# Fitting a minibinder to a polyprenyl synthetase

A tyrosine stands on one helix of the target, a polyprenyl synthetase family protein from Parasutterella, amid a largely nonpolar surface edged with charges. A 65-residue helical minibinder is modelled against that surface. All structures and binding effects described here come from computation, and none has been measured.

Target sequence: MSQVAAAVQRIIAPISEDLLAVDREVIDDLQSDIPLIKKISDYIVTAGGKRMRPIVLMLIARALGYQGKEHIFLATMIEYVHTASLLHDDVVDESDLRRGKPTAGFKWGNAAAILTGDFMYSRAFQLMVRTQNLRICEIVAGAVNRVSEGEVIQLLNIHDTTLDEARYFDVIERKTGVLFEVAARMASVVAGASKEVEDKMAEYALCLGRAFQIIDDVLDYTGTKDNIGKNLGTDLREGK

Starting binder: MSEKEEILKFMVSALYFAYNNGVSEEELIESVRKYLEDKGVPEEAQKVFIEAIRILFPFFKERRR

Modelled complex:
């Protein structure tokens, strides 16, 4: 095994433990004495399926040589922003289900869902302040602003039959891609990388986010048209 | 571990490997393309993953000097 193959394994191997630490930290930092907030927060964070953005952060940080533990808090922060955006998105989209389960808006009403999302944003900001790092604060504040703009733009475009491809991708970047960018930027900052490296890692992560969105869109399309497509990996290799 | 998580680990690992070993951009892209084809990744997504490599590789190759 080459020296580089061994170095790559040192980056990849600890990710499972890092993810378990994030799962624990997400629960620990989201505690509230307000029963309704705790109930809704617990419901949302136990829904699962929120691991890609933490993985991006952890892999990039370790690939840049980071050896500390602060990336766990940064990953937790991303999960709070992401989950808060999902709570708000479900209200804006008037969704009753997410991954087959009732949305918080459906279960407790839209007001409760919106306010719990605000709580989760505020907790993310508390974690942000604990970093004592103005660049992290700048990155997170900018990300939340862009997510908010994306939600409004998406709302405005719901009835617009003239939406072209460029405007479609602009909405996707503002809503879903920004947190991949944030993961890369925060990983670069915590690893002590230059701004130039940070910017390039951000471009890279945005591409990763777009690629995974395309994969999800293809899976949704094939799953909707054909329940027999259960061998999706084989079908995709065949060019179907 | 989900298949998307495997792809993500591969993408980061491949870039790190190329950065540290002087692998050419063409060699890296070919390796990534073959991996993504084997995983059954849609061609449209493959193009975007390869674009990600084209963004970072010249930048890091230049800075290794």
């Amino acid at each position: 095994m080459s020296q580089v193959a061994a170095a790559v394994q040192r980056i990849i191997a600890p990710i499972s433990e890092d993810l378990l630490a994030v799962d624990r930290e997400v629960i620990d930092d989201l505690q509230s004495d307000i029963p309704l907030i705790k109930k809704i927060s617990d419901y949302i964070v136990t829904a699962g399926g929120k691991r890609m953005r933490p993985i991006v952060l952890m892999l990039i940080a370790r690939a840049l040589g980071y050896q500390g533990k602060e990336h766990i808090f940064l990953a937790t922060m991303i999960e709070y922003v992401h989950t808060a955006s999902l709570l708000h998105d479900d209200v804006v989209d008037e969704s009753d289900l997410r991954r087959g389960k009732p949305t918080a808006g459906f279960k407790w009403g839209n007001a409760a869902a919106i306010l719990t999302g605000d709580f989760m944003y505020s907790r993310a900001f508390q974690l942000m302040v604990r970093t004592q790092n103005l660049r992290i604060c700048e990155i997170v504040a900018g990300a939340v602003n862009r997510v908010s703009e994306g939600e409004v733009i998406q709302l405005l475009n719901i009835h617009d039959t003239t939406l072209d491809e460029a405007r479609y991708f602009d909405v996707i970047e503002r809503k879903t891609g920004v947190l991949f960018e944030v993961a890369a930027r925060m990983a670069s900052v915590v690893a002590g990388a230059s701004k130039e490296v940070e910017d390039k890692m951000a471009e890279y992560a945005l591409c990763l986010g777009r690629a995974f969105q395309i994969i999800d869109d293809v899976l949704d399309y094939t799953g909707t048209k054909d329940n027999i497509g259960k061998n999706l990996g084989t079908d995709l290799r065949e060019g179907k | 571990m989900s298949e998307k998580e495997e792809i993500l680990k591969f993408m980061v690992s491949a870039l790190y490997f190329a950065y540290n070993n002087g692998v050419s951009e063409e060699e890296l892209i070919e390796s990534v393309r073959k991996y993504l084809e084997d995983k059954g990744v849609p061609e449209e997504a493959q193009k975007v993953f390869i674009e990600a490599i084209r963004i970072l590789f010249p930048f890091f190759k230049e800075r290794r000097r």

The binder's first helix lies against target Met52, Ile55 and Leu59, while its third follows the target helix bearing that tyrosine, Tyr204, and Phe212. Each round makes replacements in the incumbent, the best design so far. Because they come in groups, their individual effects can only be inferred.

## V12Y+A45W+E51W

The predicted effect is strongly negative, and no reliable pose emerges. Binder Val12, in the first helix, had rested on target Leu59, and Ala45, in the third, on target Ala211, Ile214 and Ile215. Aromatic rings may crowd these sites. Binder Glu51 had no stable partner.

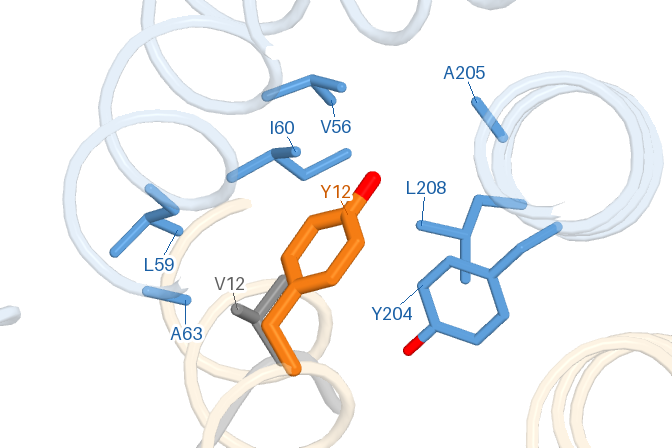
V12Y near target Leu59 and Tyr204, overlaid on the earlier pose, with the old side chain gray, the new one orange and target residues blue. Here and below, any dashes link polar atoms that lie close in one sampled model; only those that persist from model to model count as bonds in the text.

## A45L+V48T+F49M

This variant is predicted to bind much worse, and cannot be placed with confidence. All three replacements alter the third helix where it meets target Ala211. Binder Phe49 also covered target Leu208, Phe212 and Ile215, a patch that flexible methionine may fill less well than a flat ring.

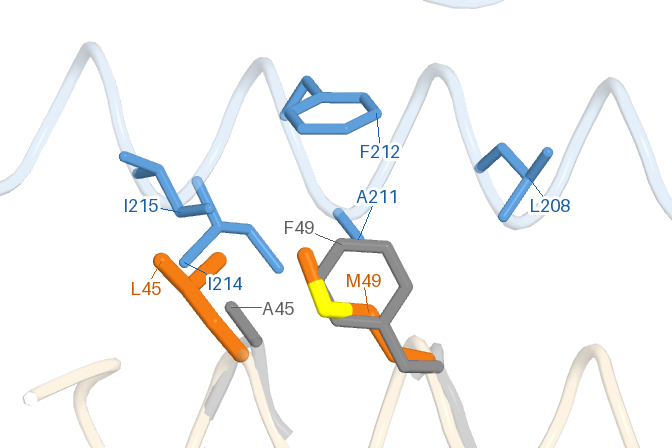
F49M and A45L, overlaid on the earlier pose, beside target Ala211, Phe212 and Ile215.

## L8I+N21R+A52I

These replacements underperform badly in silico, leaving the pose uncertain. Binder Leu8, in the first helix, had nestled among target Met52, Ile55, Val56 and Phe212, and Ala52, in the third, against target Tyr204 and Cys207. Isoleucine branches near the backbone and may fit neither site. Binder loop residue Asn21 had no lasting contact.

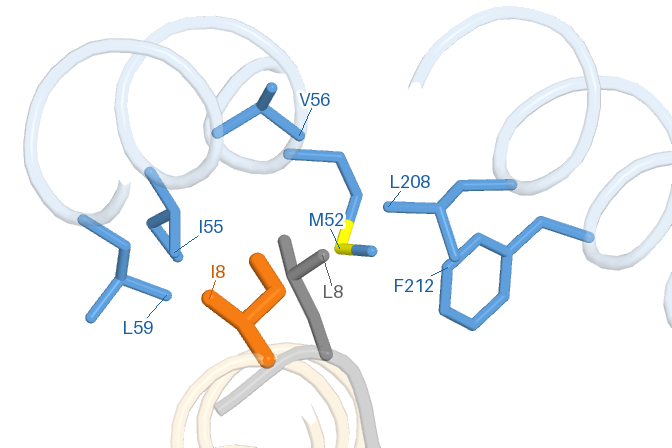
L8I, overlaid on the earlier pose, among target Met52, Ile55, Val56 and Phe212.

## L8A+Y16L+F59V

The result is expected to be a much weaker binder. Binder Ala8 reaches only target Phe212, and Val59, in the third helix, loses target Glu196. Binder Leu16 keeps the tyrosine's partners, target Ile11 and Ala63, so lost packing at the other positions seems the likelier cause.

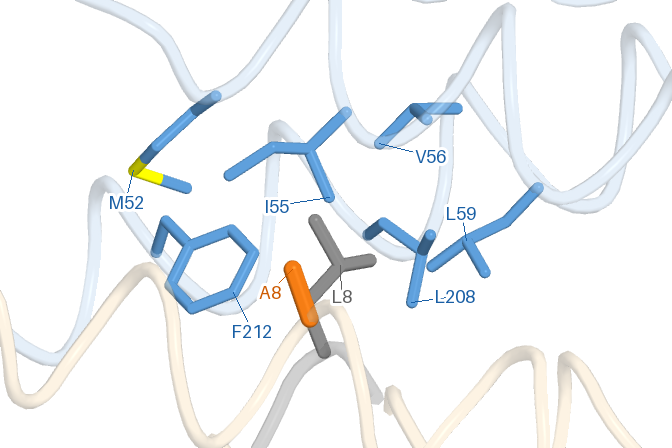
L8A beside target Met52, Ile55, Val56 and Phe212.

## L8Q+I53E+L56K

The predicted effect is large and negative. Binder Gln8 hydrogen-bonds to target Asp216 but gives up target Ile55 and Val56 as the pose shifts. In the third helix, Lys56 trades target Lys200 for Met201, and Glu53 only grazes target Tyr204. Polar groups seem poor substitutes for this nonpolar packing.

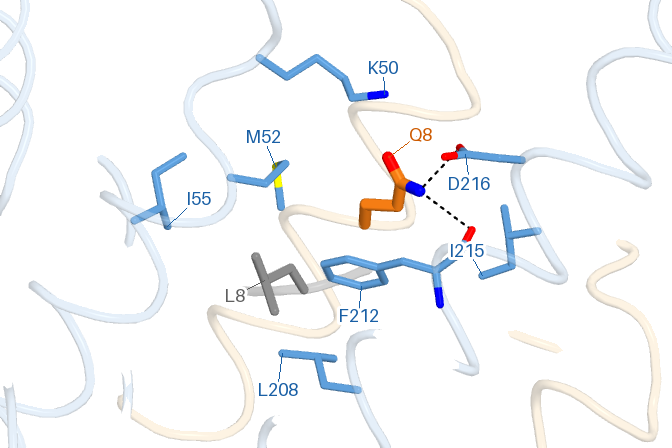
L8Q with target Met52, Phe212 and Asp216.

## Y16F+A45E+F49N

This combination is predicted to bind far worse, with no dependable pose. Binder position 16 merely loses a hydroxyl, but Glu45 and Asn49 bring polar groups to positions that faced target Ala211 and Ile215, where shedding water is probably costly.

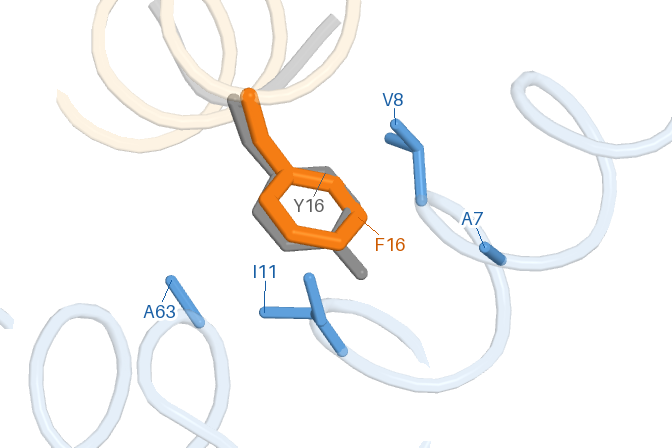
Y16F, overlaid on the earlier pose, near target Ile11 and Ala63.

## E5K+F49I+L56V

The variant underperforms heavily in silico, and its placement is unresolved. Binder Glu5, in the first helix, had formed a salt bridge with target Arg51, which lysine would repel. The other replacements remove the binder's Phe49 ring and shorten a side chain against target Tyr204.

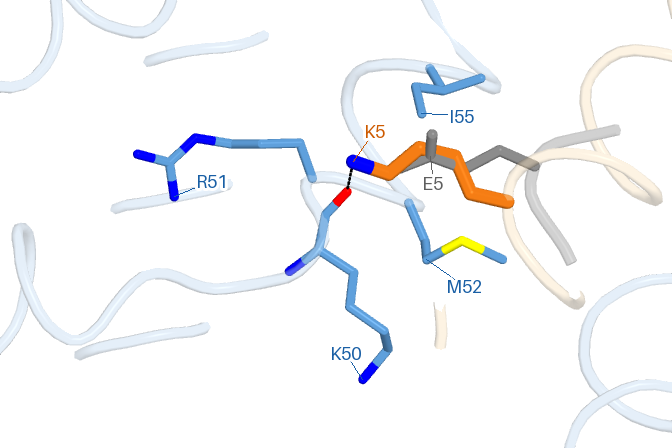
E5K near target Lys50 and Arg51.

## F17L+G40S

This pair is predicted to bind better and becomes the incumbent. Binder Leu17, in the first helix, keeps target Val4 and adds Ala7, suggesting that an aliphatic chain suits these small neighbours. Ser40, in a binder loop, has no steady partner, although nearby Pro42 gains target Ile215.

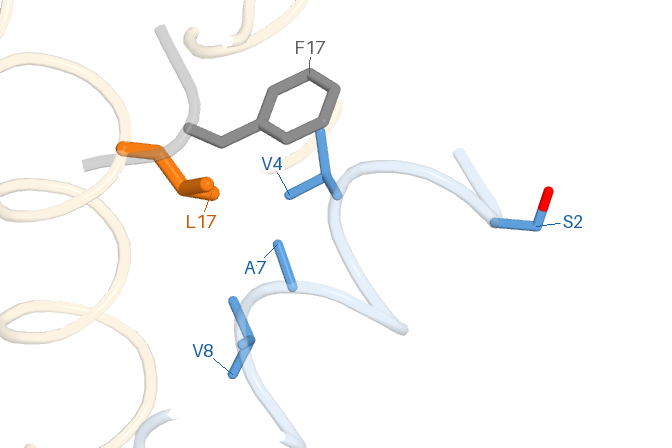
F17L beside target Val4 and Ala7.

## K9A+S13G+L15F

The predicted effect is positive, and these first-helix replacements are carried forward. Binder Phe15 retains target Met201 and Tyr204 and extends to Ala63 and Leu64, bridging two target helices. Binder Ala9 keeps only target Ile12, and Gly13 loosens its contact with target Val8 and Ile11. The smaller residues may let the helix settle as the ring fills space.

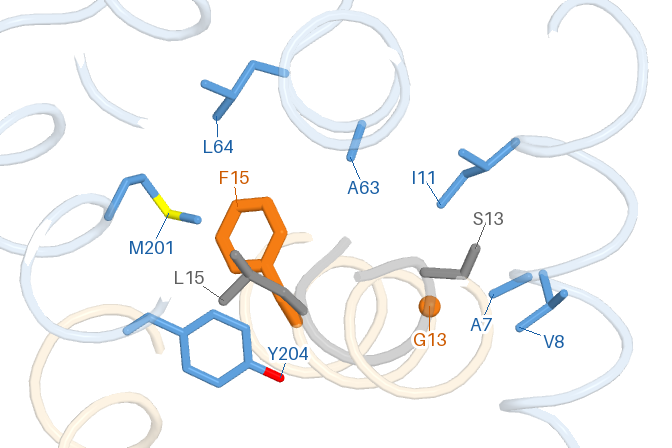
L15F and S13G with target Val8, Ile11, Ala63, Leu64 and Tyr204.

## A14Y+L17Y+A52F

This design is expected to be a far weaker binder. Binder Tyr14, in the first helix, picks up target Val4, but Tyr17 loses it, and Phe52 loses target Tyr204. Binder Phe15 also leaves target Ala63 and Leu64, as though the added rings prop the surfaces apart.

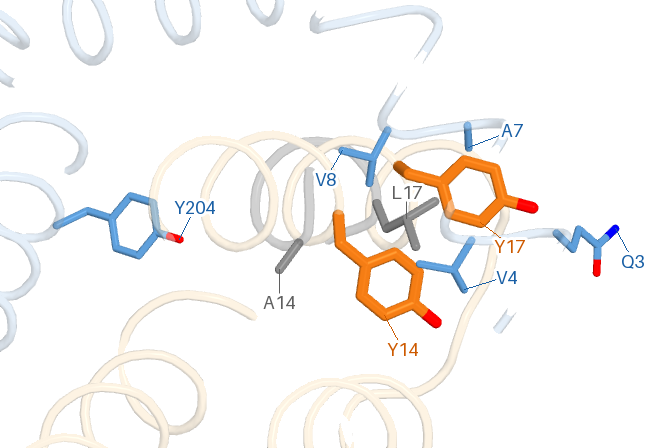
L17Y and A14Y near target Val4, Ala7 and Tyr204.

## E44D+Q46N+I55F

These third-helix replacements underperform in silico. Binder Phe55 adds target Lys200 to its contact with Glu203, Asp44 settles against target Ile214, and Asn46 remains unpartnered. The added contacts do not explain the decline.

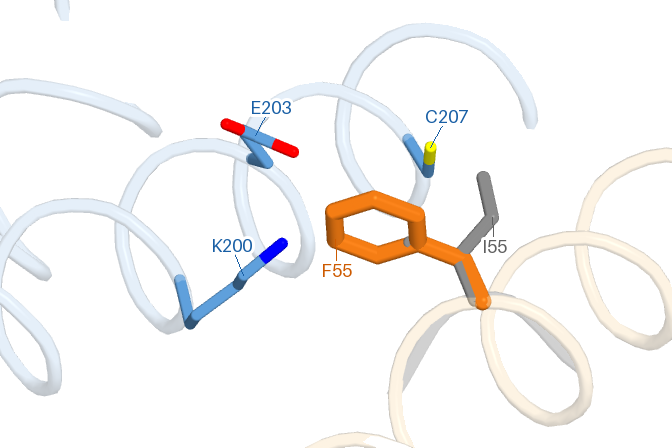
I55F beside target Lys200 and Glu203.

## S40T+E44P+F49T

The variant is predicted to bind much worse. Binder Thr49 only brushes target Leu208 and Ala211 and loses Phe212 and Ile215, probably leaving a hollow. Binder Pro44 meets target Ile214, while Thr40 stays free.

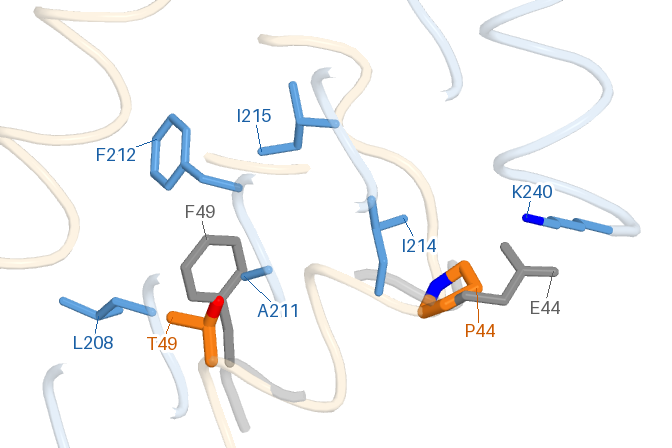
F49T and E44P with target Leu208, Phe212, Ile214 and Ile215.

## V48L+F60H

The predicted effect is negative. Binder Leu48 loses target Cys207. At the end of the third helix, His60 holds none of the phenylalanine's contacts with target Val197, Lys200 and Met201, perhaps because its ring is smaller and more polar.

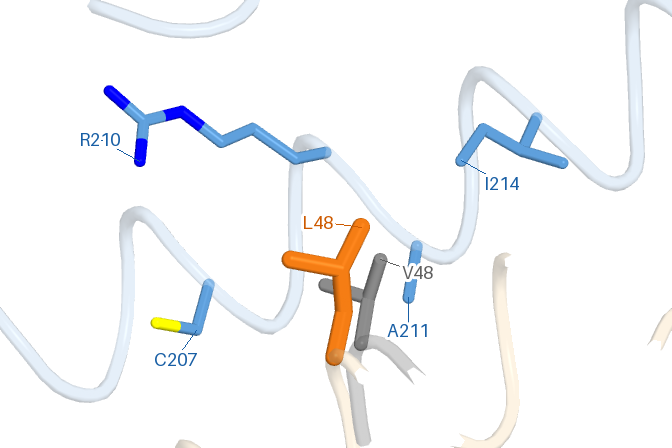
V48L near target Cys207, Arg210 and Ala211.

## P42I+F49L+F59W

This trio is expected to be a much weaker binder. Binder Trp59 gains a hydrogen bond to target Glu196, but neighbouring Phe60 loses target Val197 and Met201. Binder Ile42 and Leu49 both let go of target Ile215, and Leu49 also loses Phe212. Nonpolar character alone appears insufficient at position 49.

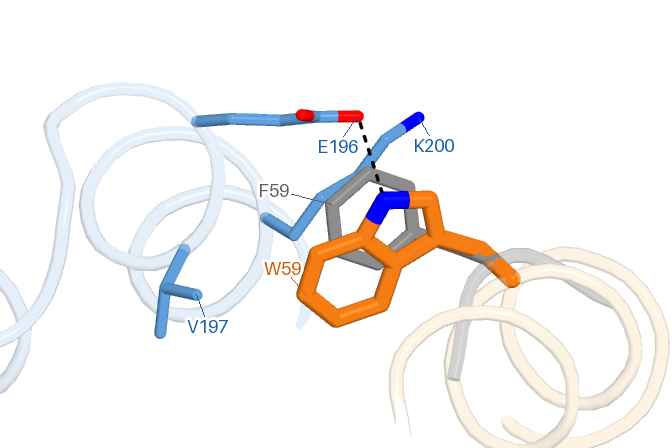
F59W with target Glu196, Val197 and Lys200.

## N20R+A52L+F59M

These replacements are predicted to bind far worse and yield no trustworthy pose. Binder Leu52 may be too bulky against target Tyr204 and Cys207, while Met59 removes the ring that lay on target Val197 and Lys200. Binder Asn20, in the first helix, had only skimmed target Ala63.

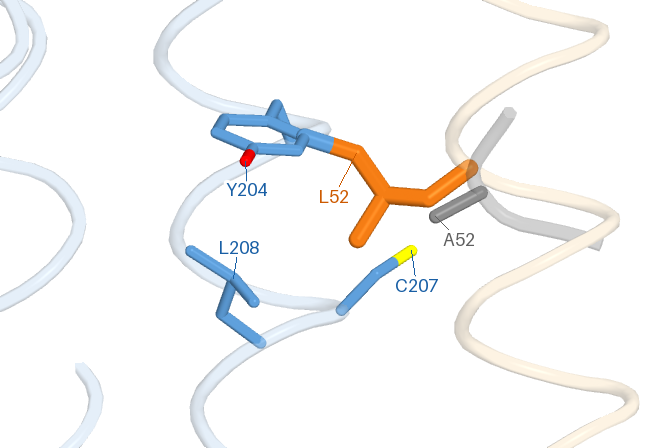
A52L, overlaid on the earlier pose, beside target Tyr204 and Cys207.

## V12L+S40G

Predicted binding is essentially unchanged, so the incumbent stays. Binder Leu12 extends beyond target Leu59 and Ile60 to Ile55, Val56, Tyr204 and Leu208, while Gly40 hardly engages the target. Losses elsewhere, including binder Phe15's contact with target Leu64, may offset the gain.

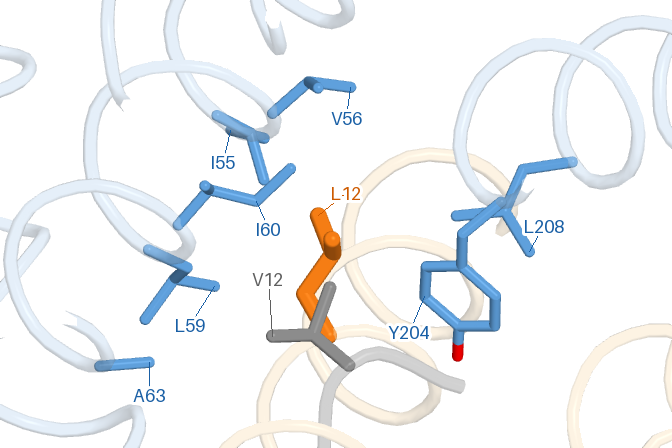
V12L among target Val56, Leu59, Ile60 and Leu208.

## R54K+I55S+L56V

This third-helix set outperforms the incumbent in silico and takes its place. Binder Lys54 has no steady partner, Ser55 largely withdraws from target Glu203, and Val56 keeps target Tyr204. Meanwhile, binder Leu8 gains target Phe180 and Leu208, so less bulk here may allow closer seating elsewhere. L56V also appeared in the unfavorable E5K+F49I+L56V, a reminder that a group's outcome need not apply to each member.

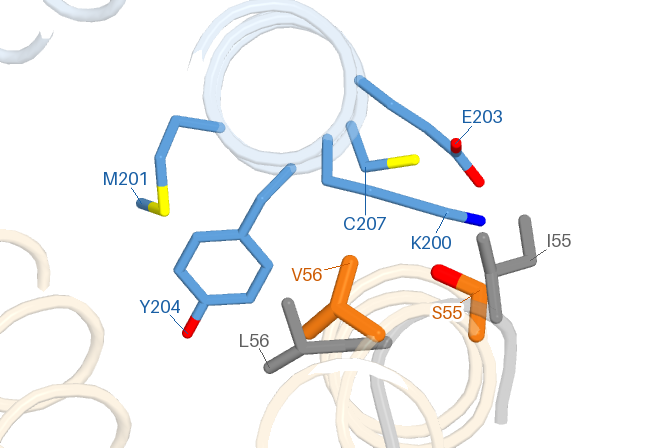
L56V and I55S near target Lys200, Glu203 and Tyr204.

## L8K+S55F

The predicted effect is strongly negative. Binder Lys8 forms a salt bridge with target Asp216 but abandons target Ile55, Val56, Phe180 and Leu208, and the pose moves. Binder Phe55 lies against target Lys200 and Glu203. As with glutamine at position 8, a polar link seems not to repay the lost packing.

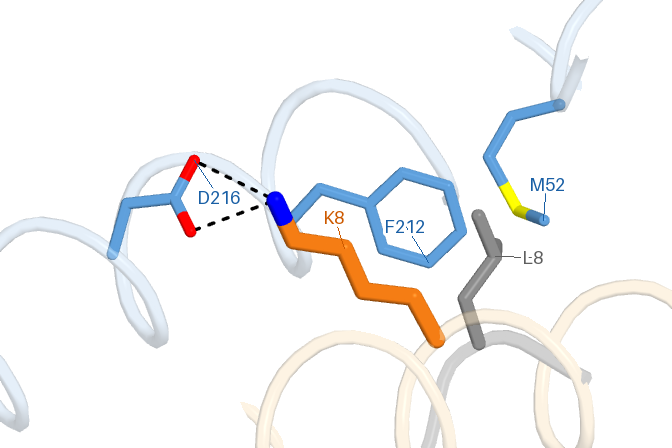
L8K with target Met52, Phe212 and Asp216, the old binder overlaid on the new pose.

## The resulting design

The best design carries K9A+S13G+L15F+F17L+G40S+R54K+I55S+L56V. It is predicted to bind far better than the starting design, and its interface is modelled with confidence.

Final binder: MSEKEEILAFMVGAFYLAYNNGVSEEELIESVRKYLEDKSVPEEAQKVFIEAIKSVFPFFKERRR

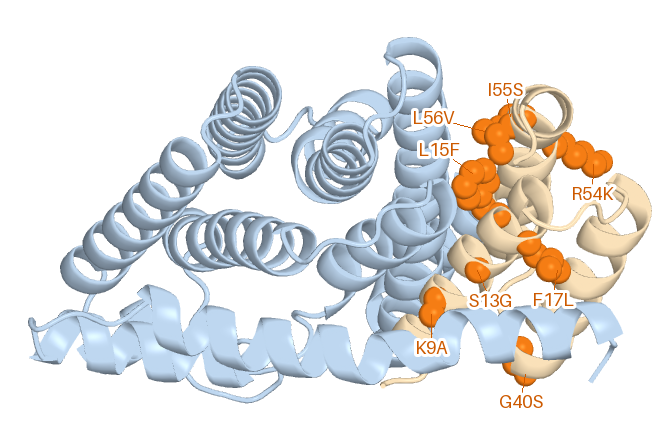
The final complex, with the target pale blue, the binder pale orange and side chains that differ from the start as orange spheres.

## What this target wants

The predictions favor nonpolar anchors on both sides of target Phe212: binder Leu8, reaching toward target Met52 and Val56, and binder Phe49, covering target Leu208 through Ile215. Every variant altering either fares much worse, though always with other replacements present.

Along the binder's first helix, the models favor phenylalanine at 15 to span target Ala63 and Tyr204, leucine at 17, valine or leucine at 12, and small residues at 9 and 13. Lys4 retains its salt bridge to target Asp216. Along the third helix, they favor alanine at 45 and 52, valine at 48, compact residues at 55 and 56, and phenylalanines at 59 and 60 over target Val197 and Lys200.

The predictions argue against adding bulk where the helices approach closely, placing polar groups at the anchors, and trading well-fitted packing for a hydrogen bond or salt bridge.